The target is the bacterial ribonuclease VapC.

Target sequence: MPSMNPAERVFLDAGLFIGALLAGDPRHVEARGIVEAARQGRLAACTSVGVLAEVYAALTWVGALPPQRPVDAAAAVRALAAVPSGILTLETGLPAGLRMLELAARHGLTARRIHDARHAATALVCGVYRVFTYDSEDWQVFSPDGIVIAGPPSVLQVPTH

Starting minibinder sequence: SSVYLTENEKKDYLNIAEVVLEENPGFKKLKKAFEELRRIFEDPDSTSEEFNRALLKFLEIAQ

Structure prediction before any mutation:
Amino acid sequence: MPSMNPAERVFLDAGLFIGALLAGDPRHVEARGIVEAARQGRLAACTSVGVLAEVYAALTWVGALPPQRPVDAAAAVRALAAVPSGILTLETGLPAGLRMLELAARHGLTARRIHDARHAATALVCGVYRVFTYDSEDWQVFSPDGIVIAGPPSVLQVPTH
Amino acid sequence: SSVYLTENEKKDYLNIAEVVLEENPGFKKLKKAFEELRRIFEDPDSTSEEFNRALLKFLEIAQ
């Protein structure tokens, strides 16, 4: 069957949410616009529980300026995805876990990169192939598996002369 | 090499730009940049490169 996604649903990586949440982030205006459009249903978007955990980790990291308290970080992450939101949060069950192991083995990904494989596997088993990410080199390893980096505009839209 | 955008991709980016504009009421330069982006989106003779250039200009003004 052809894809059932009317606007080709896009998986949002953690950097989109981190940039949207942090007003001082150089990506803030673009990332916030994307995340808010997704929350309003004006961009057909998804993410995963693993990405939300990564966002929480970034907000509470000791090197953040300032690190957020756990209760504040949890509230911020919850507000992105759980309160009436157009962003579909994909579950990572056993099929995604097994695909993660297959992807990690195929591409030689070890402990530092296993969560990248988890994110890609979650998207792939749910039939999502398009990704917005600021870490395009990390995601490009999954291009043979069908992943297409579709944005954000600043990452994808560099003209060649 | 050229960048090709489907009509759905252009619409998605236009929606994103509109959200950015709505969050910046009274920013006249940004509104003019958005109106140019929408004009290019609605122009059947425009190219994906023209759209991409207008979008990146809009985002540059917005930051």

All structures and effects described here are model predictions, untested by experiment.

## Variant 1: Asn8 and Glu9

Tyrosine in place of Asn8, with tryptophan in place of Glu9, appears in the predictions to compromise binding relative to the template, the best design so far. Both rings, on the binder's first helix, rest against target Arg130, and the tryptophan also reaches Val148 and Ala150. This packing may not repay the loss of Glu9's salt bridge to Arg130.

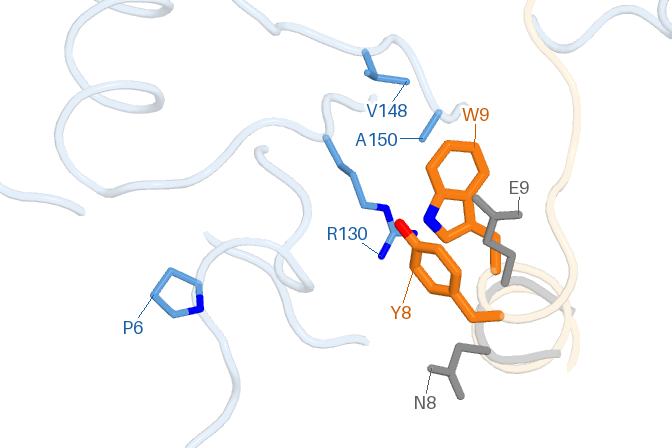
Tyr8 and Trp9 near Arg130, Val148 and Ala150, with old side chains gray, new ones orange and target residues blue. Throughout, dashed lines are the polar contacts of just the one model drawn; only those that persist from model to model count as bonds in the text.

## Variant 2: Leu5

Methionine in place of Leu5 is predicted to be strongly unfavorable for binding. The variant has no reliable docked position. Leu5 sits in a loop without stable target contacts, so the interface does not explain this.

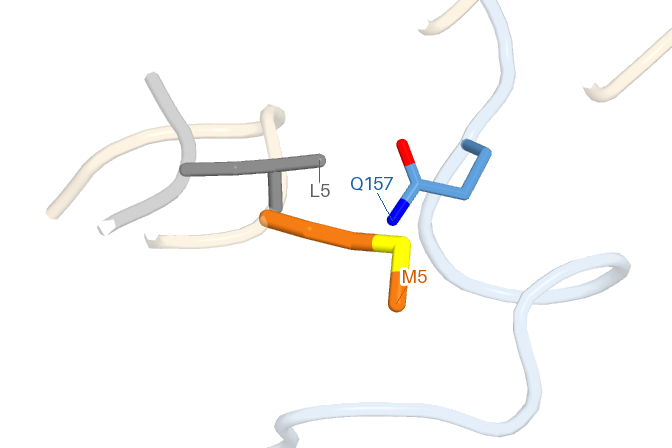
Methionine in place of Leu5 near target Gln157, overlaid on the template's pose.

## Variant 3: Val19

As modelled, alanine in place of Val19 is a large loss for binding. On the first helix, valine nestles against the target's Glu36, Ala37 and Arg42. Alanine reaches only Ala37, probably leaving the space underfilled.

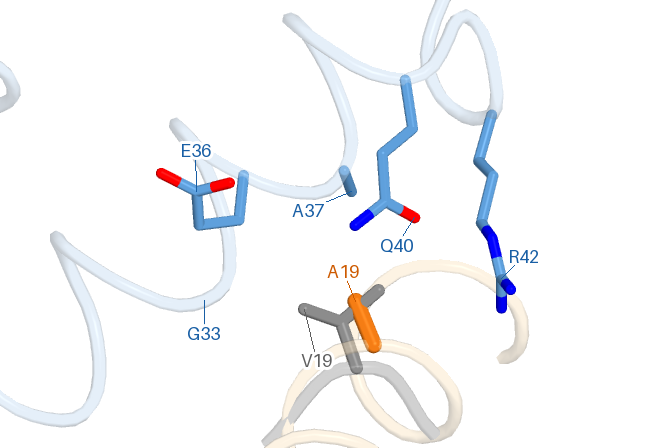
Alanine in place of Val19 beside target Glu36, Ala37 and Arg42.

## Variant 4: Asp12 and Leu59

The variant with glutamate in place of Asp12 and phenylalanine in place of Leu59 may well bind more tightly than the template, by prediction. The longer acid keeps its contact with target Leu43 and adds a salt bridge to Arg130. On the third helix, phenylalanine meets the target's Glu30 and Pro153, as leucine did. Either mutation could be responsible, and both enter the template.

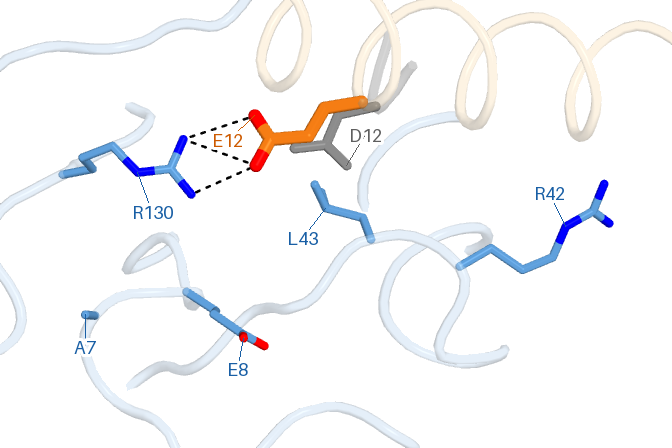
Glutamate in place of Asp12 near target Leu43 and Arg130.

## Variant 5: Glu12 and Glu23

With aspartate in place of Glu12 and lysine in place of Glu23, computed affinity probably sinks far below the template's. Here aspartate retains the contacts with target Leu43 and Arg130. Lysine lies against target Glu36 but replaces a salt bridge to Arg32 with like charges side by side, making repulsion a plausible culprit.

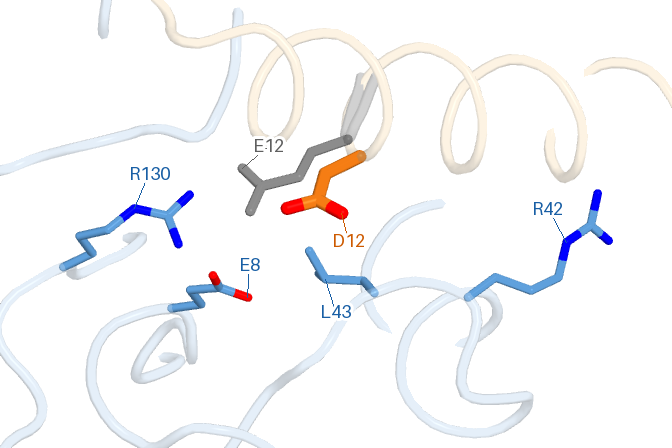
Aspartate in place of Glu12 near target Leu43 and Arg130.

## Variant 6: Val19

In the predictions, leucine in place of Val19 appears to compromise binding severely. It keeps valine's partners and adds target Gln40, but more contact need not mean a better fit. Since alanine also fares badly, the site seems to suit valine's size and shape.

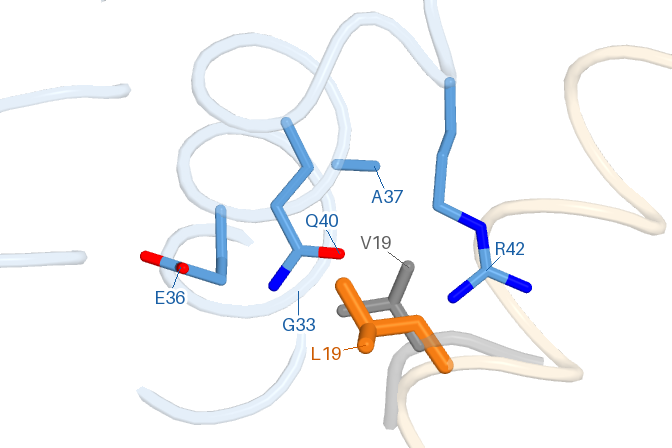
Leucine in place of Val19 among target Glu36, Ala37, Gln40 and Arg42.

## Variant 7: Val20 and Glu22

Alanine in place of Val20, with aspartate in place of Glu22, is computed to be very unfavorable for binding. On the first helix, alanine gives up a glancing contact with target Gly33, and the shorter acid loses the salt bridge to Arg42. Binder Val19 also slips off Arg42, so weaker support around that arginine may contribute.

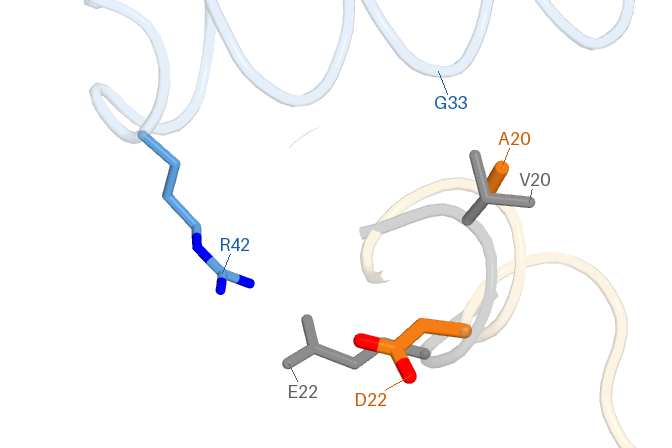
Ala20 and Asp22 with target Gly33 and Arg42.

## Variant 8: Tyr13 and Glu22

As I read the prediction, phenylalanine in place of Tyr13, with aspartate in place of Glu22, is a major loss for binding. No dependable pose emerges. The template's Tyr13, on the first helix, lies against the target's Phe132, Pro153 and Leu156 and hydrogen-bonds to the Ala150 backbone. Phenylalanine lacks the hydroxyl for that bond, although Asp22 could also be responsible.

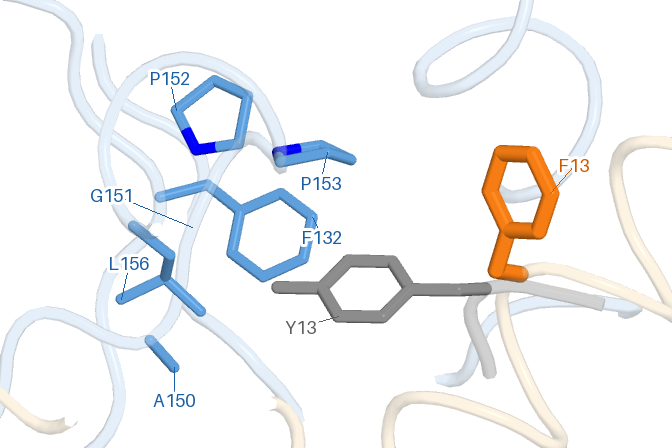
Phenylalanine in place of Tyr13 near target Phe132, Ala150 and Pro153, overlaid on the template's pose.

## Variant 9: Val3

Taken alone, glutamine in place of Val3 is expected to leave binding about as tight as the template's. This loop position trades a brush with target Leu156 for contact with Val158, suggesting a tolerant edge of the interface. The template keeps valine.

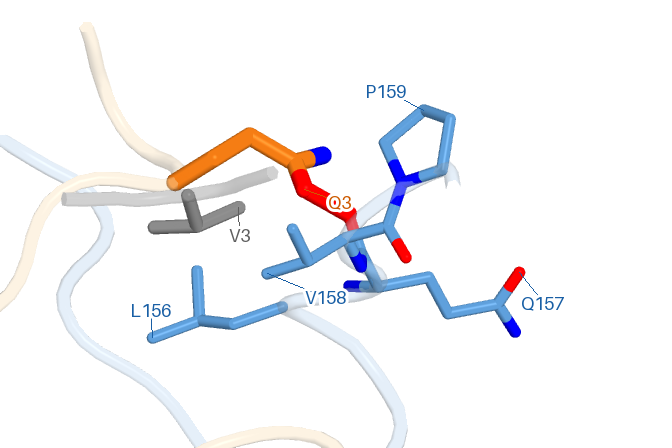
Glutamine in place of Val3 near target Leu156 and Val158.

## Variant 10: Tyr13 and Glu23

With phenylalanine in place of Tyr13 and aspartate in place of Glu23, predicted affinity probably falls well below the template's. Again the binder finds no convincing placement. The shared phenylalanine points toward the missing hydrogen bond to target Ala150, but both variants carrying it also shorten an acid, so the cause remains uncertain.

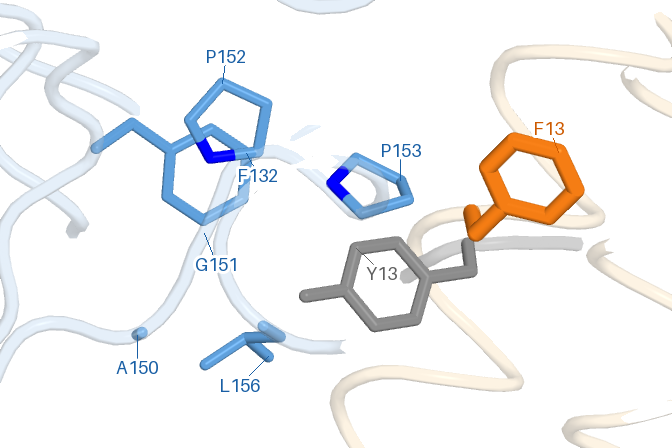
Phenylalanine in place of Tyr13 near target Ala150, Pro153 and Leu156, overlaid on the template's pose.

## Variant 11: Glu23

In the model, glutamine in place of Glu23 appears to be neutral. Glutamate, on the first helix, pairs with target Arg32 but sits near the like-charged Glu36. Glutamine only grazes them, so the lost attraction and relieved repulsion may cancel. Glu23 stays.

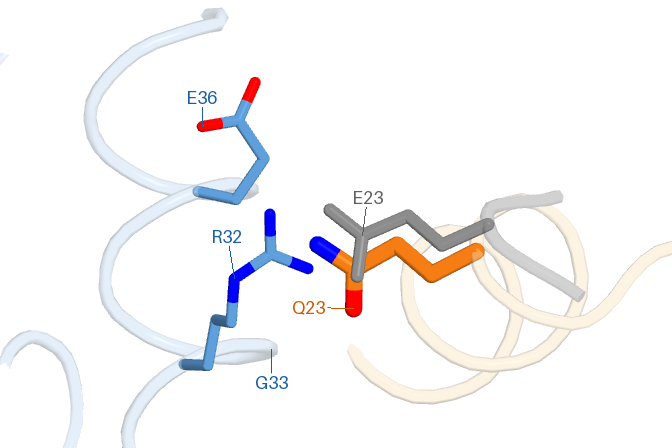
Glutamine in place of Glu23 near target Arg32, Gly33 and Glu36.

## Variant 12: Asn8

Leucine in place of Asn8 is predicted to be favorable for binding. Both side chains only skim target Arg130, so contacts do not explain the gain. Leucine's greater preference for helices may steady the binder. Leu8 joins the template.

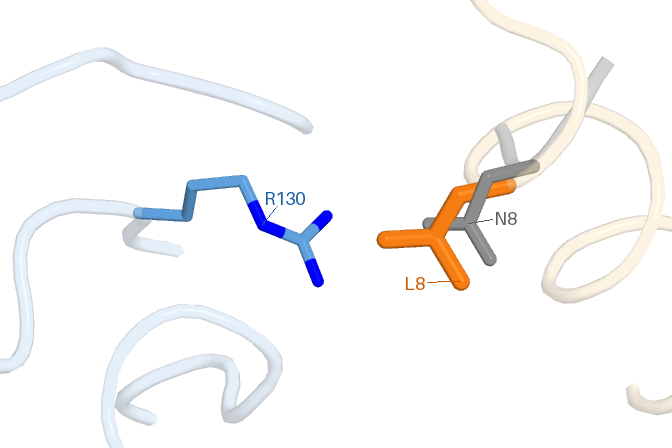
Leucine in place of Asn8 beside target Arg130.

## Variant 13: Tyr13 and Gln63

As computed, glutamate in place of Tyr13, with methionine in place of Gln63, is a heavy loss for binding. The complex has no trustworthy arrangement. The terminal Gln63 only brushes the target's Pro26 and Val29, so the likelier cause is replacing Tyr13's ring with a charge beside nonpolar target residues.

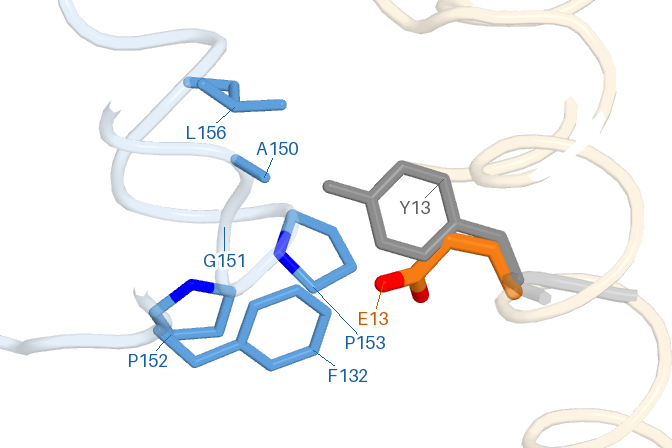
Glutamate in place of Tyr13 near target Phe132, Pro153 and Leu156, overlaid on the template's pose.

## Variant 14: Val19 and Ala62

The variant with aspartate in place of Val19 and isoleucine in place of Ala62 may well bind far less tightly than the template, the model suggests. Aspartate exchanges valine's packing for a salt bridge to target Arg42, while isoleucine, on the third helix, settles against target Val29. The binder shifts, losing its Glu12 salt bridge and Asn15 hydrogen bond. This is consistent with position 19 needing valine's nonpolar fit.

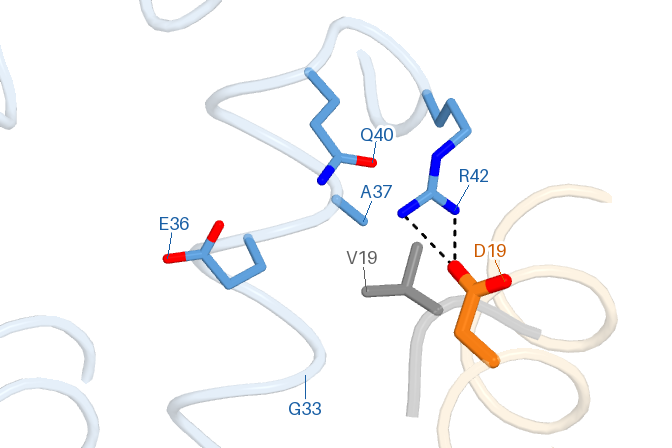
Aspartate in place of Val19 near target Glu36, Ala37 and Arg42.

## Variant 15: Glu12 and Gln63

With alanine in place of Glu12 and tyrosine in place of Gln63, modelled affinity probably drops far below the template's. Alanine loses the salt bridge to target Arg130 and most contact with Leu43. Tyrosine leans on the target's Pro26 and Val29, and binder Glu9 pairs with Arg130, but these apparently do not compensate.

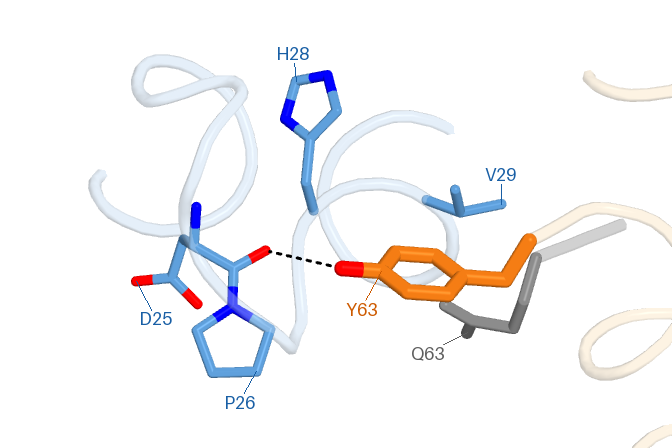
Tyrosine in place of Gln63 near target Pro26 and Val29.

## Variant 16: Ser2 and Leu56

In the predictions, proline in place of Ser2, with valine in place of Leu56, appears to boost binding. Loop position 2 has no lasting target contact either way, and valine, on the third helix, meets target Gln157 as leucine did. Binder Leu8 now rests against Arg130, but the source of the gain is unclear. Both mutations enter the template.

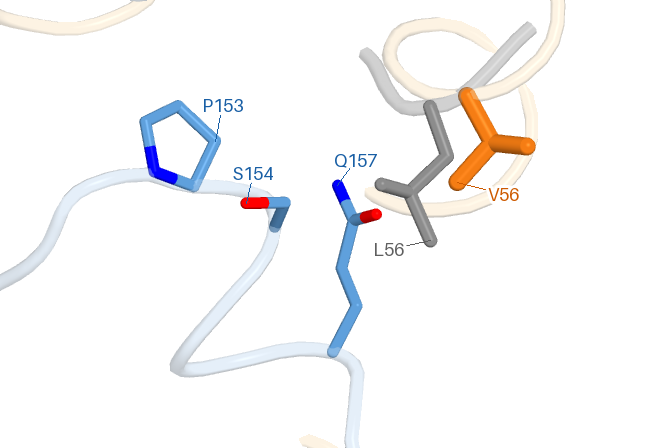
Valine in place of Leu56 near target Pro153, Ser154 and Gln157.

## Variant 17: Asn15 and Leu55

Isoleucine in place of Asn15, with valine in place of Leu55, is predicted to be neutral for binding. On the first helix, isoleucine replaces a hydrogen bond to the target's Arg42 backbone with packing on that residue, perhaps an even trade. On the third, valine preserves contact with target Pro153. Neither mutation is kept.

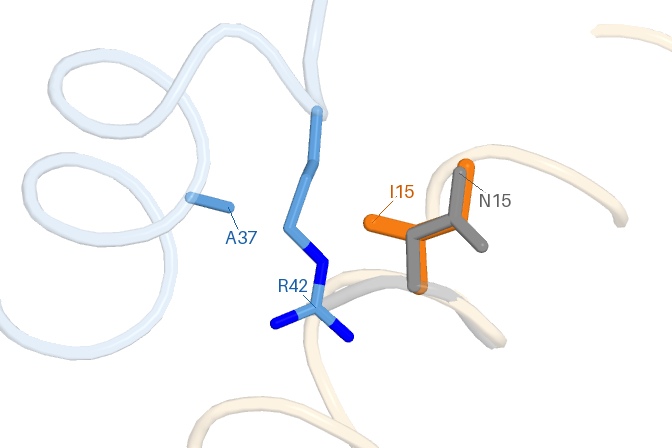
Isoleucine in place of Asn15 near target Ala37 and Arg42.

## What the target favors

The best design is variant 16, carrying Pro2, Leu8, Glu12, Val56 and Phe59. Its predicted binding is far better than the starting design's, and its interface is modelled with confidence.

Final sequence: SPVYLTELEKKEYLNIAEVVLEENPGFKKLKKAFEELRRIFEDPDSTSEEFNRALVKFFEIAQ

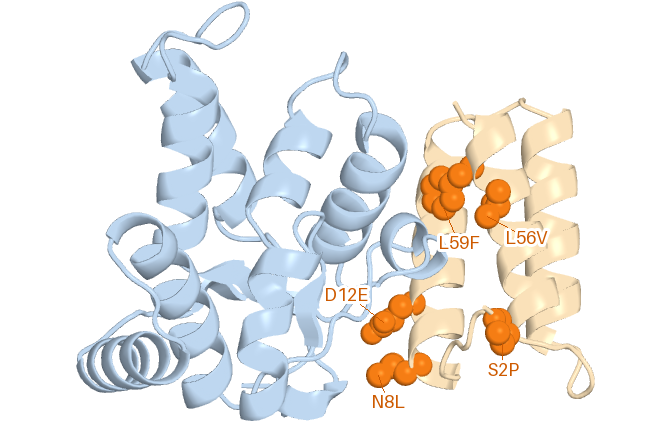
The final complex, with the target pale blue, the binder pale orange and side chains that differ from the start as orange spheres.

The predictions favor an interface carried mainly by the binder's first helix. Position 19 wants valine against the target's Glu36, Ala37 and Arg42. Position 13 appears to want tyrosine, which combines nonpolar packing with a hydrogen bond to the target's Ala150 backbone, although it is never mutated alone. Ile16 covers the target's Gly33 and Ile34. Glutamates at 12, 18 and 22 complement the target's Arg130 and Arg42, leucine is preferred to asparagine at 8, and position 23 accepts glutamate or glutamine.

On the third helix, nonpolar side chains at binder positions 55, 56 and 59 meet the target's Pro153, Gln157 and Glu30, respectively, with some apparent freedom in size.

The predictions argue against shrinking, enlarging or charging Val19, and against methionine at 5. Less directly, they discourage replacing Tyr13, removing the acid at 12, shortening Glu22 or placing a positive charge beside target Arg32. Extra contacts alone are no assurance of better predicted binding.